Biochemist: The target is a PRD domain-containing protein from Granulicatella: MLEEKLDVLVVADVIDEDTKKYILKASDFFRNEMKINDDTKVEVFLIHLAMAESRRRKNEVLDAKMEEIIRNEVNNHHNFAECKEFWSRLSNYIGEEVYSENELEFIYLHLLNLLEGDKDVS

The starting nanobody, numbered sequentially along its chain, is: QLQLVESGGGLVQAGGSLRLSCTASGSVYSNGWFRQGPGKEREFVAYIKGRGGSLYYADSVKGRFTISRDNAKNTLYLQMNSLKSEDTAVYYCAAVTLLPLSVEVVWGKGTRVTVSS

Co-folded model of the target and the binder:
């Protein structure tokens, strides 16, 4: 389960206890979201967020850059406004930490992929 | 697609010894052992932080268990001495691998250790 994986990351000194608490709080937010039903994709996002938060706490710069064609696809995506609104609600719930623009772009990419998992309903 | 395979579990009398092994299908950043006793939650046992890094032990096993790693074989070991009935558990290998923007935590299937009086 997620908490057991986070416990490994704390023992491994990859994240600290405060980051674990931050991520568990984010996990609680997702439990109340009726339209999100892919626990595996949620876990992947939450582990990414844990790493972004760990980098923020350590004042580390994310060196990876999103390729321009991918950035344009994300920014022009039909659901991009919904993605940003979702991040705003999640961020308010867990604490409004400020991430670099580079970090936010990858956060939005993960959220966009997670939210696109909806199925058609007749 | 990292895979972890544990071996070496079995039935042993109190005071006896066992050596657990965990072989990884590829490189890992760090790895260690956890265990889950009957009716209990999974708990930390021992961990190696990074390749050749610091060794960490749970207080309940200090002085009795020794964690080690053979990097040439991608194999993690747990030498368990002076075994007690409370050491009865399924022992799980866990590993962390690095990804460009993230990490992945992988568990083995577990190996059963039963300590009898």
């Amino acid at each position: 389960m997620l908490e057991e994986k986070l416990d490994v990351l704390v023992v491994a000194d990859v994240i600290d206890e405060d980051t674990k608490k931050y991520i568990l709080k984010a996990s609680d937010f997702f439990r109340n979201e009726m339209k999100i039903n892919d626990d595996t994709k949620v876990e992947v996002f939450l582990i990414h967020l844990a790493m972004a938060e760990s980098r923020r706490r350590k004042n580390e710069v994310l060196d990876a850059k999103m390729e321009e064609i991918i950035r344009n696809e994300v920014n022009n995506h039909h659901n991009f406004a919904e993605c940003k609104e979702f991040w705003s609600r999640l961020s308010n719930y867990i604490g409004e930490e400020v991430y670099s623009e580079n970090e936010l772009e990858f956060i939005y990419l993960h959220l966009l992929n997670l939210l696109e998992g909806d199925k058609d309903v007749s | 697609q990292l895979q972890l395979v544990e071996s070496g579990g079995g039935l042993v009398q109190a005071g006896g010894s066992l050596r657990l092994s965990c072989t990884a299908s590829g490189s890992v950043y760090s790895n260690g052992w956890f265990r889950q006793g009957p009716g209990k939650e999974r708990e930390f046992v021992a961990y190696i932080k990074g390749r050749g890094g610091s060794l960490y032990y749970a207080d309940s096993v200090k002085g009795r268990f020794t964690i080690s790693r053979d990097n040439a074989k991608n194999t993690l070991y747990l030498q368990m001495n002076s075994l007690k009935s409370e050491d009865t558990a399924v022992y799980y290998c866990a590993a962390v691998t690095l990804l460009p923007l993230s990490v992945e935590v992988v568990w083995g299937k577990g190996t059963r250790v039963t300590v009898s009086s």

Structural biologist: All the structures and binding outcomes we discuss are computed, not measured.

Biochemist: The first trial changes V to L at position 96 and V to T at position 103. Both valines touch target L9, and V103 also meets target M51. Would that tighten or loosen the grip?

Structural biologist: Loosen it greatly, by prediction, so the starting design remains our reference, the best so far. No reliable pose emerges. Leucine may crowd the site, or threonine's hydroxyl may suit its greasy neighbours poorly.

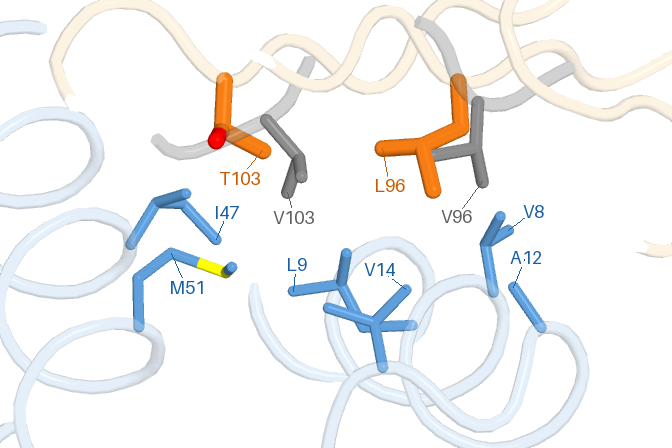
The edits at 96 and 103 near target V8, L9 and M51, with old side chains gray, new ones orange and target residues blue. The close-ups each come from a single predicted structure, whose polar contacts are dashed; the text follows the consensus of the predictions, so the two can differ.

Biochemist: Binder K49 forms a salt bridge with D13 in a target loop. How would K to R at position 49 fare?

Structural biologist: Likely on par with the reference, so lysine stays. Arginine hydrogen-bonds to target V11's backbone and touches A12 and D13, but losing the salt bridge and some contacts elsewhere may offset that.

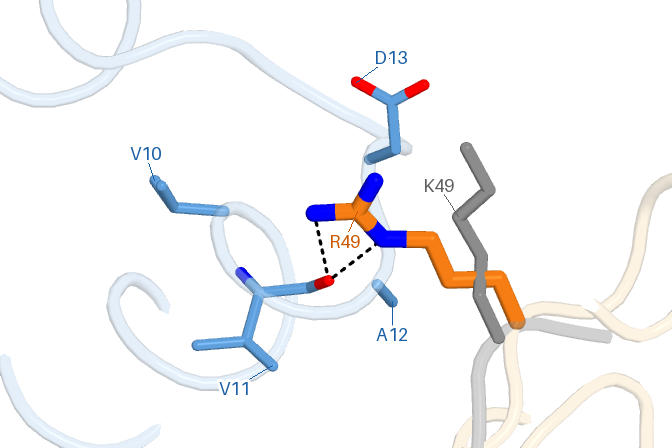
K to R at position 49, beside target V11, A12 and D13.

Biochemist: What does K to G at position 49, removing that side chain, do to affinity?

Structural biologist: It sharply lowers predicted affinity, leaving no trustworthy pose. Glycine cannot reach target D13, and its flexibility may also unsettle the binder's backbone.

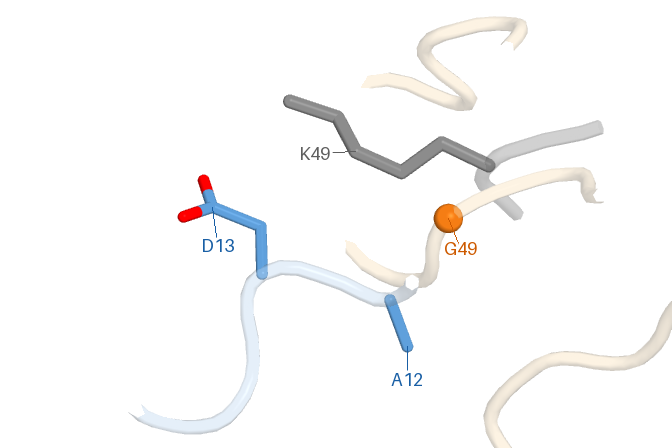
K to G at position 49, beside target A12 and D13.

Biochemist: Binder V105 rests against K5, V8 and L9 on a target helix. Is V to A at position 105 worth pursuing?

Structural biologist: No, it is predicted to bind far worse, with no convincing placement. Alanine is probably too short to fill that hydrophobic space.

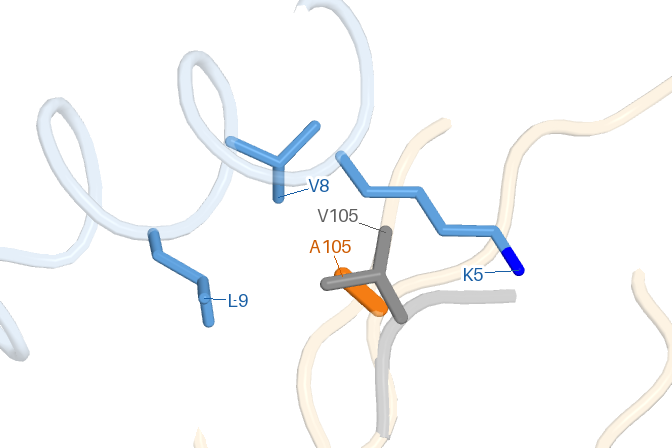
V to A at position 105, beside target K5, V8 and L9.

Biochemist: Binder L101 touches target H48 and F106. Would L to P at position 101 tighten or loosen the grip?

Structural biologist: Tighten it, in the model, and this becomes the reference. Proline keeps both contacts, reaches target L62 and makes a backbone hydrogen bond to target R55, while binder S102 now meets H48. Its ring may hold the binder's loop in a favorable shape.

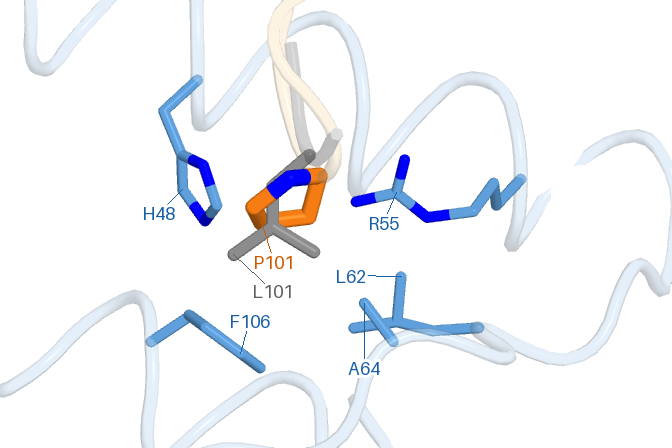
L to P at position 101, among target H48, R55, L62 and F106.

Biochemist: Binder R51 has no consistent target contact. How would the binder fare with R to S at position 51?

Structural biologist: Likely level with the reference, which stands. Serine finds no partner either, probably because this position lies outside the interface.

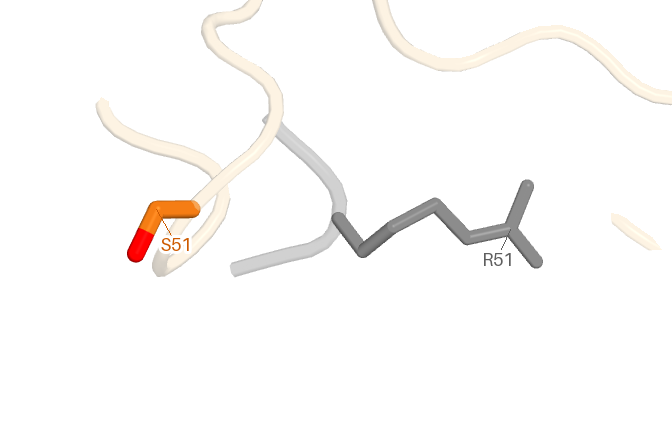
R to S at position 51, with the old binder overlaid on the new pose and no target residue close enough to draw.

Biochemist: In the reference, K49 touches target A12 and D13, and binder A94 touches target V8. What do K to T at position 49 and A to Y at position 94 do to affinity?

Structural biologist: They lower predicted affinity. Threonine only grazes target V11. Tyrosine still meets V8, but binder F34 and Y47 lose that contact as F44 gains it. The shorter residue, the bulkier one or both may shift the fit.

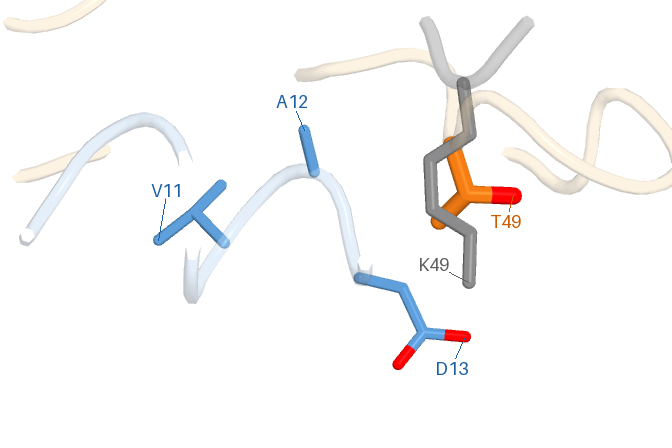
K to T at position 49, beside target V11, A12 and D13.

Biochemist: Is K to Q at position 49 with V to Y at position 96 worth pursuing? That alters the contacts with target A12, D13 and L9.

Structural biologist: No, expected binding is far worse, and the pose is uncertain. Losing the positive charge could hurt, as could forcing a large ring against L9.

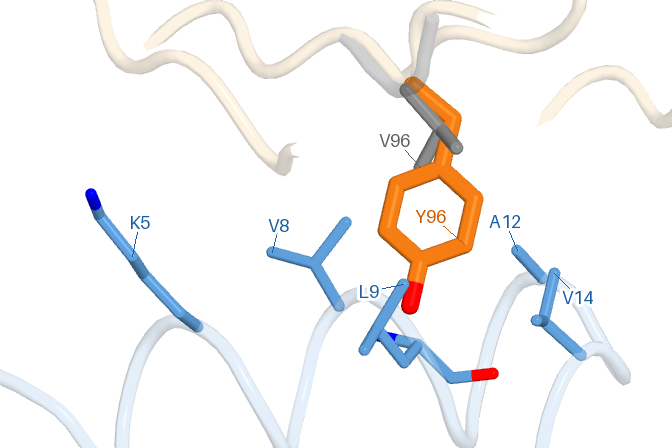
V to Y at position 96, overlaid on the reference pose near target V8, L9 and A12.

Biochemist: Binder L98 has no lasting target contact, while S102 touches target H48. Would L to P at position 98 with S to G at position 102 strengthen or weaken the hold?

Structural biologist: Weaken it, by prediction. Proline gains no contact, and glycine merely brushes target M51. Both edits alter backbone flexibility, so either might disturb the loop.

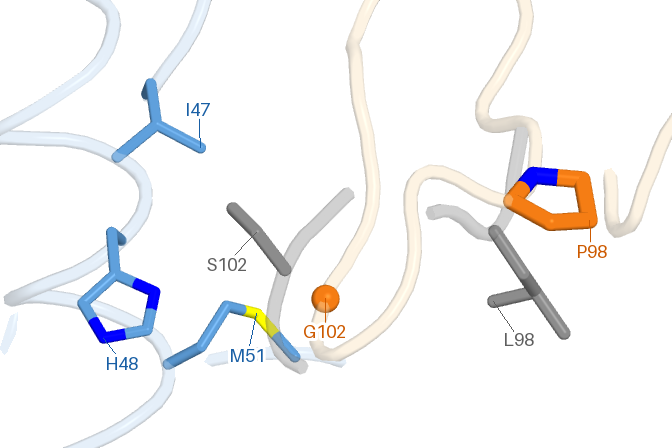
The edits at 98 and 102, near target I47, H48 and M51.

Biochemist: Binder V103 sits against target L9 and M51. Were the binder to carry V to W at position 103, how would it fare?

Structural biologist: Likely far worse than the reference. No dependable pose appears, plausibly because tryptophan is too large for the space between those helical residues.

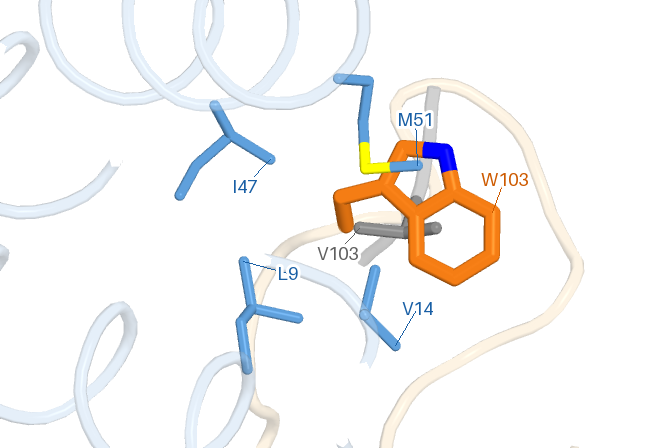
V to W at position 103, overlaid on the reference pose near target L9, I47 and M51.

Biochemist: What does S to H at position 102, against target H48, do to affinity?

Structural biologist: Predicted affinity falls steeply. Histidine only skims target H110, binder P101 loses its bond to target R55, and binder V103 leaves target L9. The larger side chain may displace the loop.

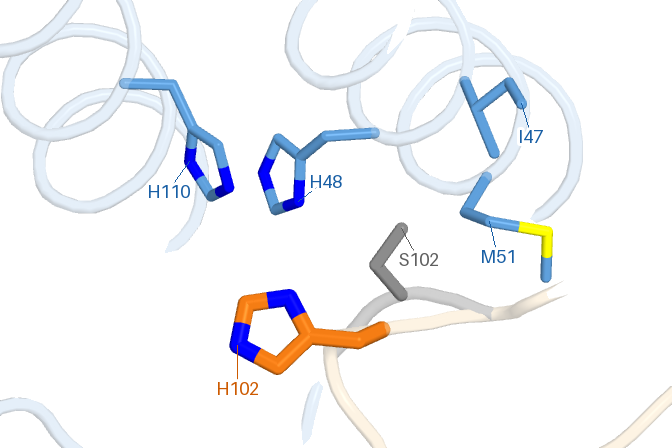
S to H at position 102, near target H48, M51 and H110.

Biochemist: Binder K49 touches target A12 and D13, while binder L55 has no stable contact. Is K to R at position 49 with L to P at position 55 worth pursuing?

Structural biologist: Yes, it is predicted to bind better, and both edits enter the reference. Arginine keeps those contacts and again bonds to target V11's backbone, while proline stays out of contact. Arginine alone makes little difference in the starting design, so the contacts don't fully explain this gain.

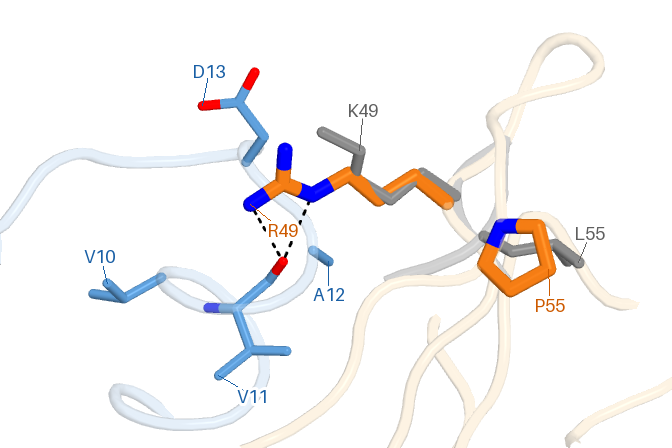
The edits at 49 and 55, with target V11, A12 and D13.

Biochemist: Would R to L at position 49 with S to E at position 102 tighten or loosen the grip? They replace that backbone-bonding arginine and the serine against target H48.

Structural biologist: Loosen it markedly, in the model. Leucine retains only target A12. Glutamate hydrogen-bonds to target H48 and H110, and binder Y56 to target V11's backbone, but P101's bond to target R55 disappears. The new bonds apparently cannot make up for the losses.

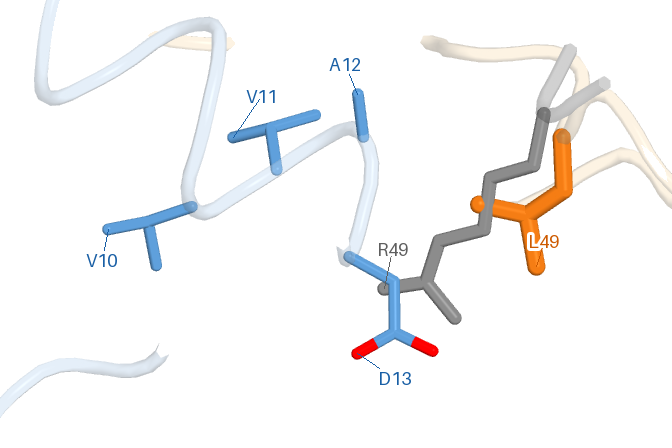
R to L at position 49, beside target V11, A12 and D13.

Biochemist: Binder Y29 grazes target V14, and P101 contacts target H48, R55, L62 and F106. How would Y to D at position 29 with P to A at position 101 fare?

Structural biologist: Likely on par with the reference, so neither is kept. Aspartate has no steady partner. Alanine gives up proline's packing, but its backbone bonds to both H48 and R55, which may compensate.

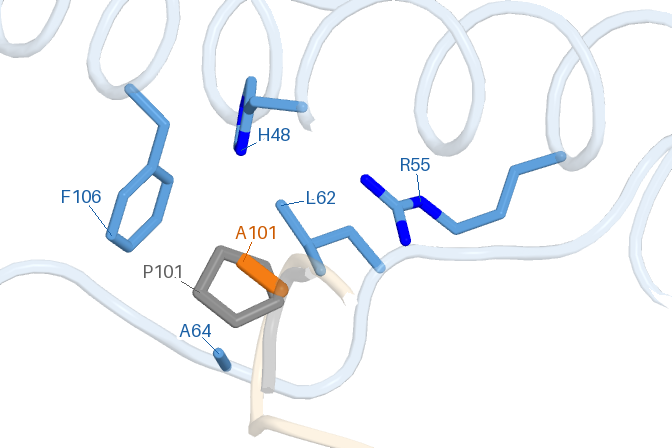
P to A at position 101, among target H48, R55, L62 and F106.

Biochemist: Binder T97 has no regular target contact, and V103 touches target L9 and M51. What do T to I at position 97 and V to A at position 103 do to affinity?

Structural biologist: They raise predicted affinity, and both join the reference. Isoleucine adds no contact and alanine keeps only M51, so the contacts offer no clear explanation. A smaller residue might let the loop settle, or isoleucine might support it internally.

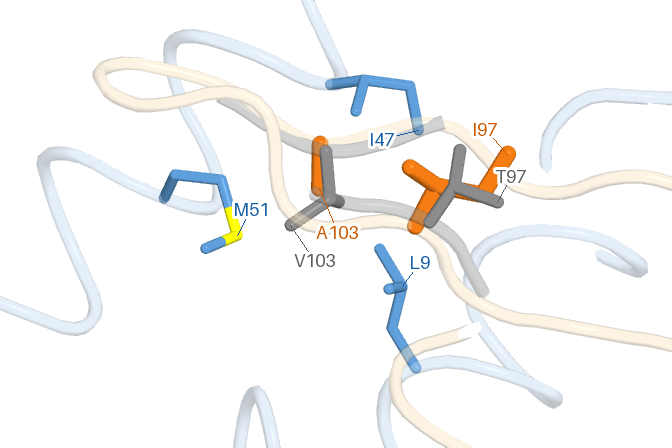
The edits at 97 and 103, with target L9, I47 and M51.

Biochemist: Binder Y47 lies across target V8, V11 and A12. Is Y to V at position 47 worth pursuing?

Structural biologist: Not for binding, which is predicted to be about unchanged, so tyrosine stays. Valine keeps only V11, while binder F34 picks up target D7. The full ring seems dispensable.

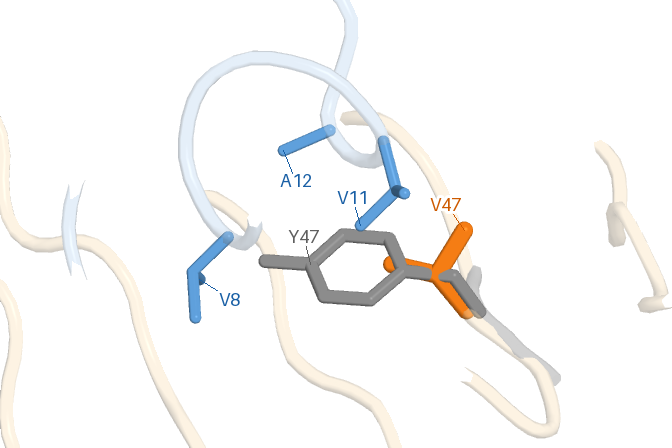
Y to V at position 47, beside target V8, V11 and A12.

Biochemist: Which design is best overall?

Structural biologist: The one carrying R49, P55, I97, P101 and A103. It has a confidently modelled interface and is predicted to bind far better than the start: QLQLVESGGGLVQAGGSLRLSCTASGSVYSNGWFRQGPGKEREFVAYIRGRGGSPYYADSVKGRFTISRDNAKNTLYLQMNSLKSEDTAVYYCAAVILLPPSAEVVWGKGTRVTVSS

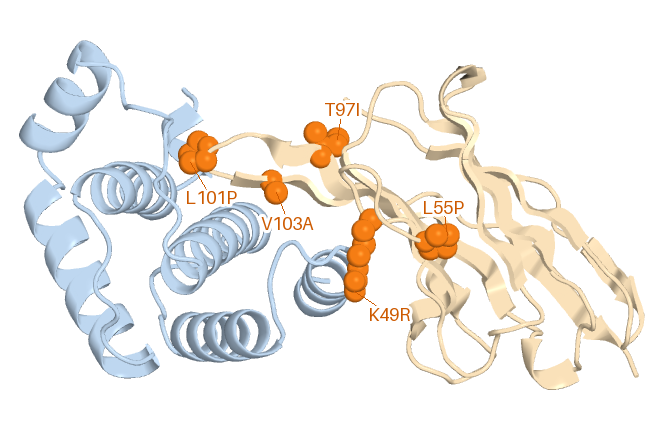
The whole final complex, with the target pale blue, the binder pale orange and side chains that differ from the start as orange spheres.

Biochemist: What does this target want from a binder?

Structural biologist: The predictions favor a hydrophobic face against the target helix bearing V8, L9, V11 and A12, supplied by binder F34, F44, Y47, A94, V96, V105 and W107. They favor keeping valine at 105, while 47 tolerates something smaller. Variants enlarging 94 or 96 fare worse, though each carries a second edit.

Near target D13, they favor a long, positive side chain at binder position 49, either lysine or arginine.

Around target H48, M51 and R55, they favor a compact binder loop, with proline or perhaps alanine at 101 bonding through its backbone to R55, serine at 102, and a small nonpolar residue at 103. They argue against bulk at 102 or 103, and against trading away the bond to R55 for new hydrogen bonds nearby.